# Side-chain recognition between a minibinder and a GGDEF domain

The starting design was a helical minibinder of 70 residues, directed at a GGDEF domain-containing protein from Aliarcobacter skirrowii.

Target sequence: MKLKQKTELLEKLSNYDGLTNIKNRRYFDDRLTQVYKDSKIKNTNLALMMIDIDFFKPYNDNYGHGKGDEALKIVAKTLENSILNTLDRPNDLVARYGGEEFVVLLSNIDLKELEEISNRVVKAIRDANIEHKFSKVASYLTISLGAVLYKSSNDLSIASIMKSADEALYEVKQKSRDNFLIKEI

Starting binder sequence: SFGFLFALGFTAEDLERLRAALEADDLRSFFLGPPEPGETPEDRRNRRDLYEYFSTNPSARRRLRDWLAQ

The structures described here, and every gain, loss or neutral effect, were computational estimates rather than measurements.

The binder met the target through its first, fourth and fifth helices. On the first, Phe4 lay against the target's Met50, Met162, Lys163 and Asp166, while Phe6 rested on Arg25, Ala7 on Asp29, and Leu8 on Ile158 and Ala159.

On the fourth helix, Arg45 reached the target loop from Asp155 to Ser157. Asn46 hydrogen-bonded to the backbone of the target's Ala159, and Asp49 to Ser157 and Ser160. Leu50 covered Ala159, and Tyr53 lay along Lys163 and Glu167. From the fifth helix, Arg63 engaged the target's Asp166 and Tyr170.

Each candidate carried one replacement in the binder and was compared with the template, the best design up to that point.

## R63E

In the model, R63E appeared to leave the binder worse at binding the target. Arg63 had formed a salt bridge with the target's Asp166 and leaned on Tyr170, whereas the glutamate candidate could not be placed with confidence. Reversing the charge probably turned attraction to Asp166 into repulsion.

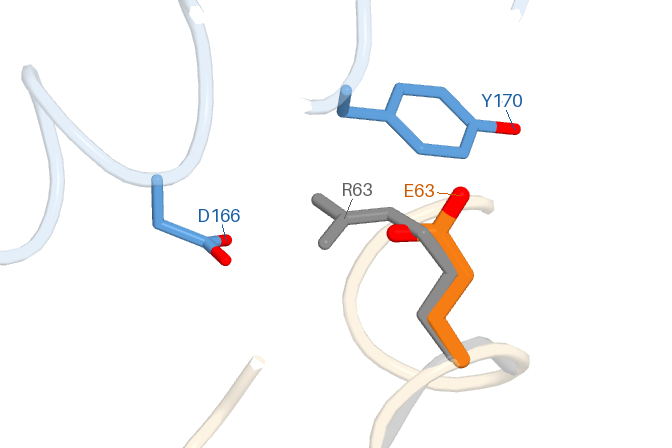
R63E laid onto the template's pose near Asp166 and Tyr170, with the old side chain gray, the new one orange and target residues blue. Dashes in these pictures mark polar contacts in a single prediction; a bond that most other predictions lack is treated as absent in the text.

## F4Q

For the F4Q variant, the interface was predicted to bind less well. Phe4 had nestled among the target's Met50, Met162, Lys163 and Asp166, and no reliable arrangement emerged with glutamine. A flexible, polar amide was presumably a poor substitute for a ring beside the methionines.

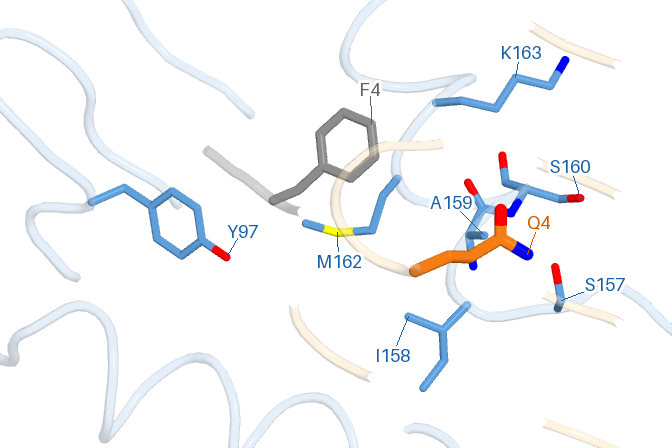
F4Q superimposed on the template's pose, with target residues including Tyr97, Met162 and Lys163.

## F4L

The F4L variant showed reduced predicted binding. Leucine kept the position nonpolar, yet its placement on the target was also uncertain. Hydrophobicity alone therefore seemed insufficient: the patch around the target's Met50 and Met162 apparently needed the size or flat face of an aromatic ring.

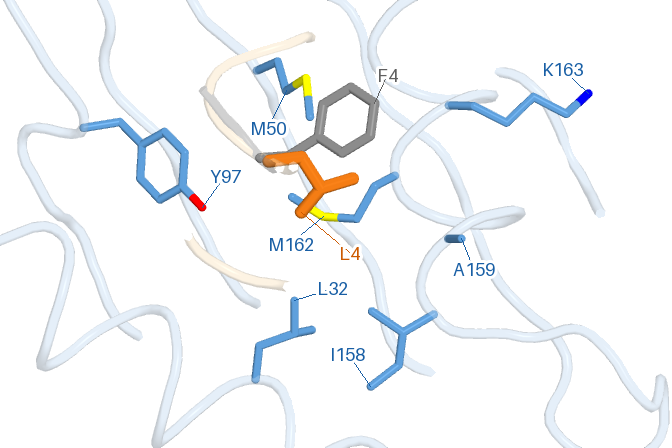
F4L overlaid on the template's pose, with target residues including Met50, Met162 and Lys163.

## E42Y

By the computed estimate, E42Y was a loss for binding. Glu42, on the binder's fourth helix, had only grazed the target's Tyr36, Ser157 and Ile158. The tyrosine candidate had no dependable binding geometry, a result that such faint original contacts did not explain.

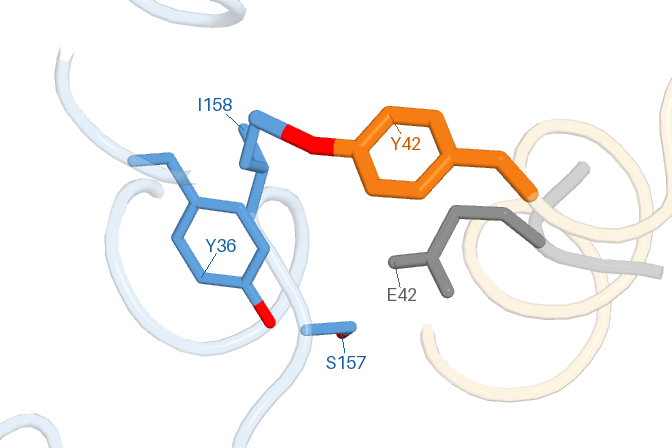
E42Y beside the target's Tyr36, Ser157 and Ile158.

## G3R

G3R appeared, in the model, to make the binder much better at binding. Gly3, on the first helix, had scarcely reached the target's Arg25 and Tyr97. Arginine lay against both of these and Gly98, and formed a salt bridge with Glu101. Its long chain probably filled vacant space while delivering a positive charge to the carboxylate.

Elsewhere, the binder's Ala7 gained contact with Met162, and its Tyr53 a hydrogen bond to Glu167. This candidate became the template.

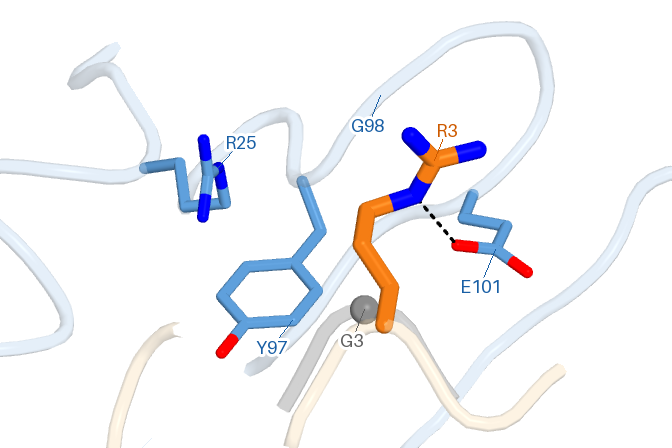
G3R among the target's Arg25, Tyr97, Gly98 and Glu101.

## F4K

With F4K, the interface was expected to bind far more weakly, and the template was retained. Phenylalanine's contacts with the target's Met50, Met162, Lys163 and Asp166 gave way to an unresolved pose. Although lysine might in principle have paired with Asp166, a slender charged chain seemed unable to replace the ring, as with the earlier nonaromatic substitutes.

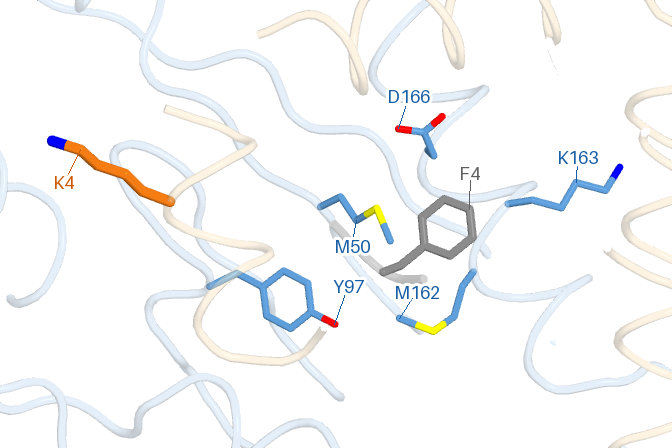
F4K laid onto the template's pose near the target's Met50, Tyr97, Met162, Lys163 and Asp166.

## E42Y with Arg3 present

On the template containing Arg3, the E42Y variant showed sharply reduced predicted binding. This time tyrosine settled against the target's Tyr36 and Lys37, in place of glutamate's glancing approach to Tyr36, Ser157 and Ile158. The contacts did not account for the decline, but tyrosine had now been disfavored in both backgrounds.

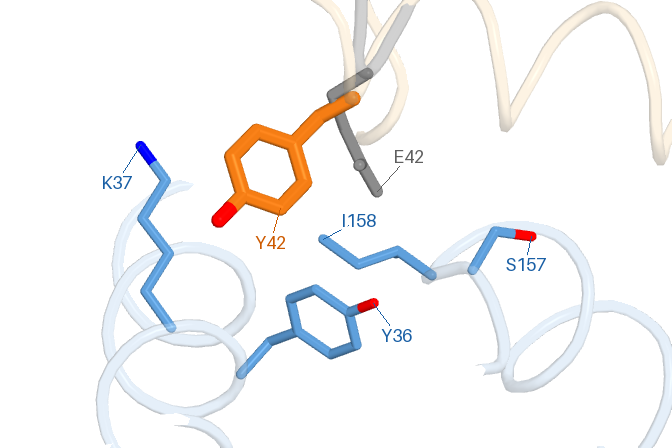
E42Y with the target's Tyr36, Lys37, Ser157 and Ile158.

## R45W

R45W was modelled as a setback for binding. Arg45 had lain along the target's Asp155, Leu156 and Ser157, making both a salt bridge and a backbone hydrogen bond with Asp155. Tryptophan covered the same residues but made neither polar interaction. Their loss apparently outweighed any relief from removing a positive charge near the target's Lys40.

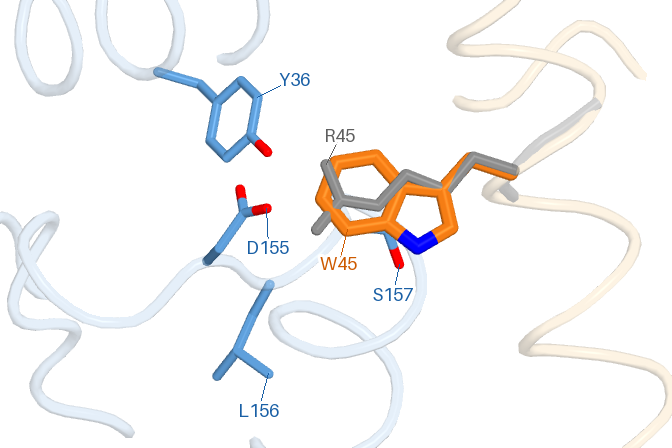
R45W near the target's Tyr36, Asp155, Leu156 and Ser157.

## S59V

In the model, S59V left the binder far better at binding the target. Ser59, on the fifth helix, had made no lasting contact, whereas valine rested on the target's Tyr170, the ring also touched by the binder's Arg63. Exchanging a hydroxyl for a compact, branched hydrocarbon probably shielded more of that ring from water. Val59 joined Arg3 in the template.

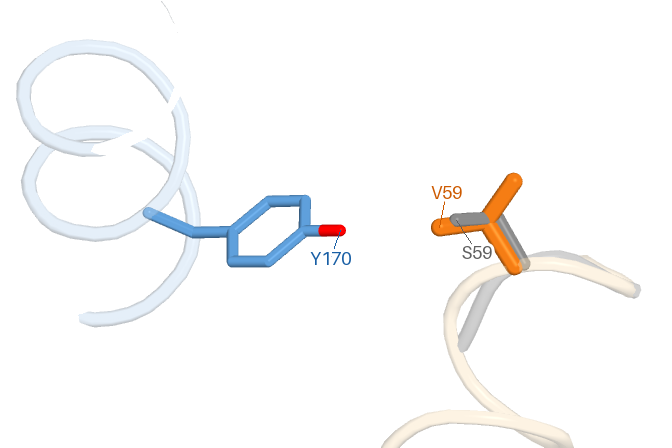
S59V next to the target's Tyr170.

## R45H

For the R45H variant, the interface was computed to bind much worse. Histidine still touched the target's Leu156 and Ser157 but lost all of arginine's interactions with Asp155. Shorter and mostly uncharged at neutral pH, it presumably had neither the reach nor the charge to hold that aspartate.

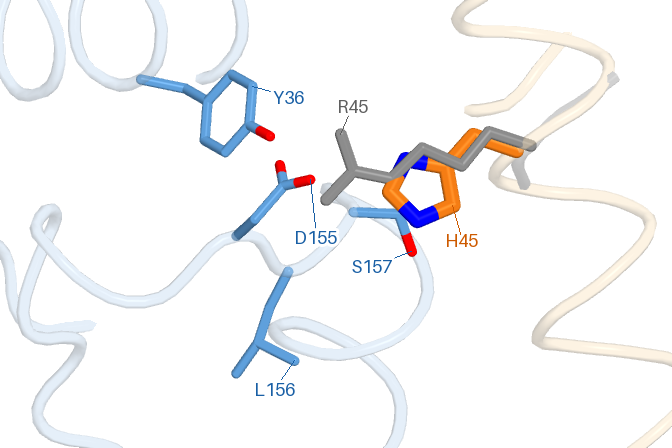
R45H near the target's Tyr36, Asp155, Leu156 and Ser157.

## Y53F

The Y53F variant showed weaker predicted binding. Phenylalanine remained against the target's Lys163 and Glu167 but, lacking tyrosine's hydroxyl, could not hydrogen-bond to Glu167. The binder's Arg3 also lost its contact with the target's Arg25. Since the local packing survived, the missing hydrogen bond was the most direct explanation.

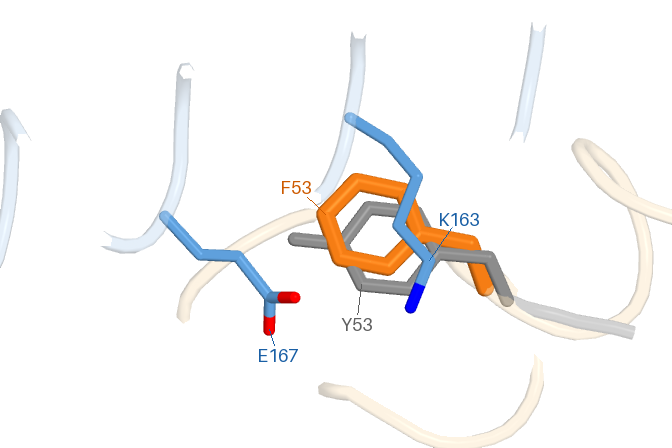
Y53F against the target's Lys163 and Glu167.

## A7Y

Computationally, A7Y counted as a loss for binding. Ala7, on the first helix, had touched the target's Asp29 and Met162. Tyrosine kept those contacts, extended to Leu32 and Ile158, and hydrogen-bonded to Thr33.

Its neighbors, however, gave ground: the binder's Arg3 lost contact with Arg25, Phe4 with Met50, and Leu8 with Ile158. The bulky ring may have shifted the helix, improving its own fit at the expense of the residues around it.

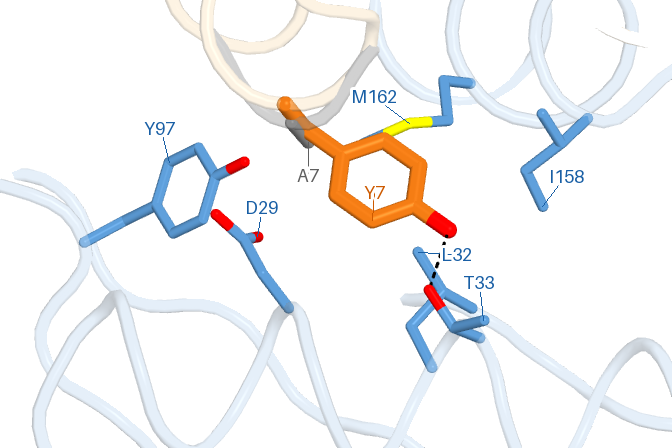
A7Y with target residues including Asp29, Leu32, Thr33, Ile158 and Met162.

## F4W

F4W appeared to leave the modelled binder better at binding. Tryptophan preserved phenylalanine's contacts with the target's Met50, Met162, Lys163 and Asp166 and also reached Tyr97, although the binder's Ala7 no longer touched Met162. Taken with the glutamine, leucine and lysine candidates, this suggested a site that rewarded a broad aromatic surface. Trp4 was carried forward with Arg3 and Val59.

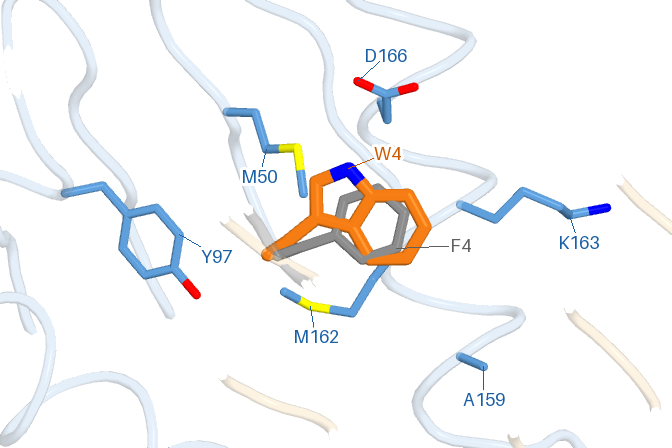
F4W among target residues including Met50, Tyr97, Met162, Lys163 and Asp166.

## R63F

With R63F, the interface was predicted to bind far less well. Arg63 had paired with the target's Asp166 and touched Tyr170, but the phenylalanine candidate had no trustworthy pose. A ring could conceivably have stacked on Tyr170, yet it offered nothing to Asp166. Together with R63E, this pointed to a need for the positive charge.

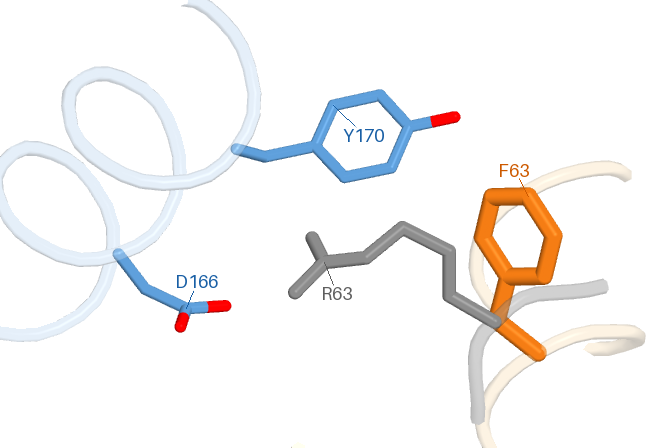
R63F beside the target's Asp166 and Tyr170.

## R45Y

The R45Y variant showed diminished binding in the prediction. Tyrosine retained a hydrogen bond to the backbone of the target's Asp155 and contact with Leu156 and Ser157, but neither packed against Asp155 nor formed a salt bridge with it. Tryptophan and histidine had also forfeited that salt bridge, making its absence the likeliest common cause.

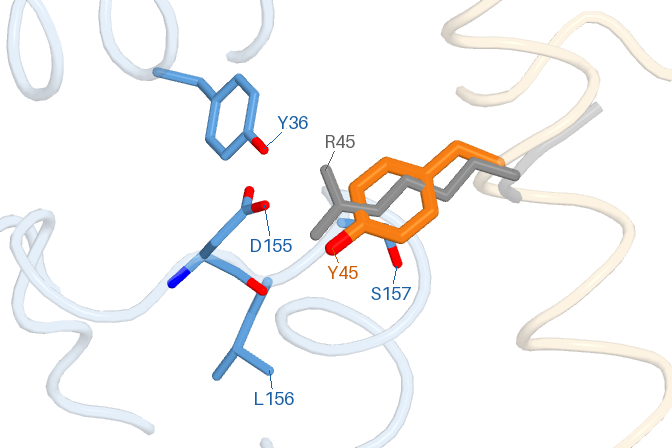
R45Y near the target's Tyr36, Asp155, Leu156 and Ser157.

## L8N

By the model's reckoning, L8N was a large loss for binding. Leu8, on the first helix, had covered the target's Ile158 and Ala159, and with asparagine the binder's position became uncertain. These nonpolar side chains offered an amide no hydrogen-bond partner, so leucine's hydrocarbon probably suited them much better.

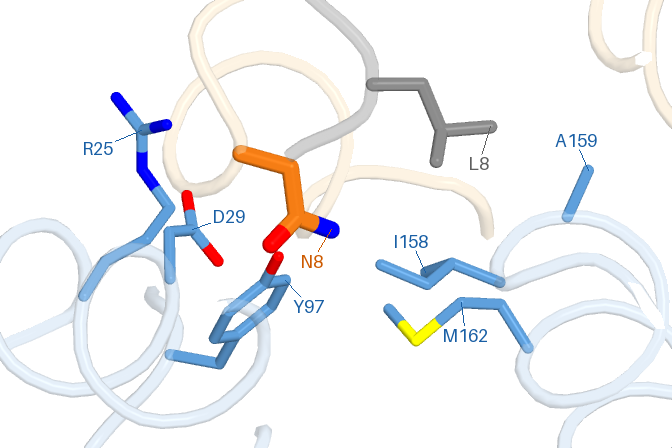
L8N superimposed on the template's pose, with target residues including Ile158, Ala159 and Met162.

## D25G

In the model, D25G left the binder about as good at binding as before. The binder's residue 25 lay in a loop and had no persistent target contact as either aspartate or glycine, which probably explained the indifference. The binder's Arg45 came near the like-charged Lys40 of the target, without evident cost. The replacement was not adopted.

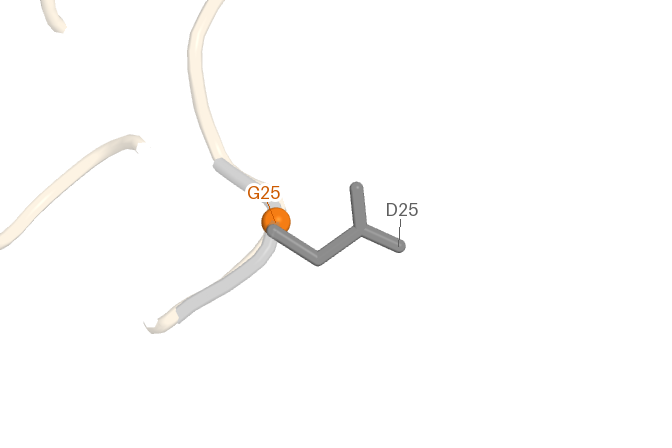
D25G, with no target residue close enough to be drawn.

## What the predictions favored

The best design combined G3R, F4W and S59V. It had a confidently modelled interface and was predicted to bind far better than the starting design.

Final binder sequence: SFRWLFALGFTAEDLERLRAALEADDLRSFFLGPPEPGETPEDRRNRRDLYEYFSTNPVARRRLRDWLAQ

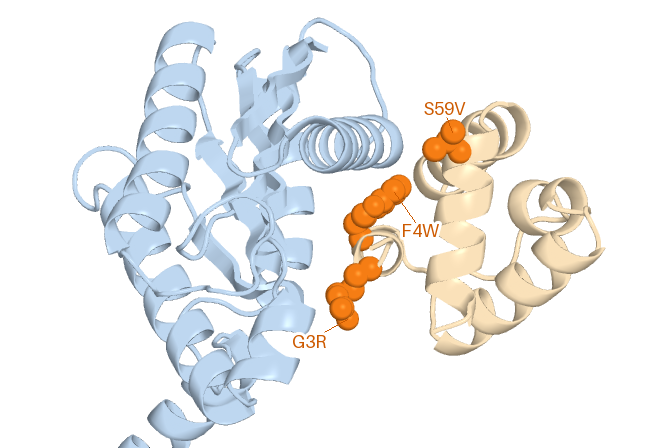
The final complex, with the target pale blue, the binder pale orange and the side chains that differ from the start as orange spheres.

At the binder's first helix, the predictions favored a large aromatic residue at position 4, with tryptophan the best of those tried against the target's Met50, Tyr97 and Met162. They also preferred nonpolar leucine at position 8 over Ile158 and Ala159, and small alanine over tyrosine at position 7. On the fifth helix, compact, nonpolar Val59 suited the target's Tyr170.

The target's acidic residues were best met by complementary partners: Arg3 for Glu101, Arg45 for Asp155, Arg63 for Asp166, and the hydroxyl of Tyr53 for Glu167. The binder's Phe6, Asn46, Asp49 and Leu50 also contributed contacts, as did Ser1 through hydrogen bonds to Glu101 in the final model, but their importance was not tested.

The predictions argued against nonaromatic residues at position 4, a polar amide at position 8, tyrosine at positions 7 and 42, removal of the Tyr53 hydroxyl, and loss of the positive charge at 45 or 63. Added bulk was favored where it reached unused target surface while leaving the main packing and salt bridges intact.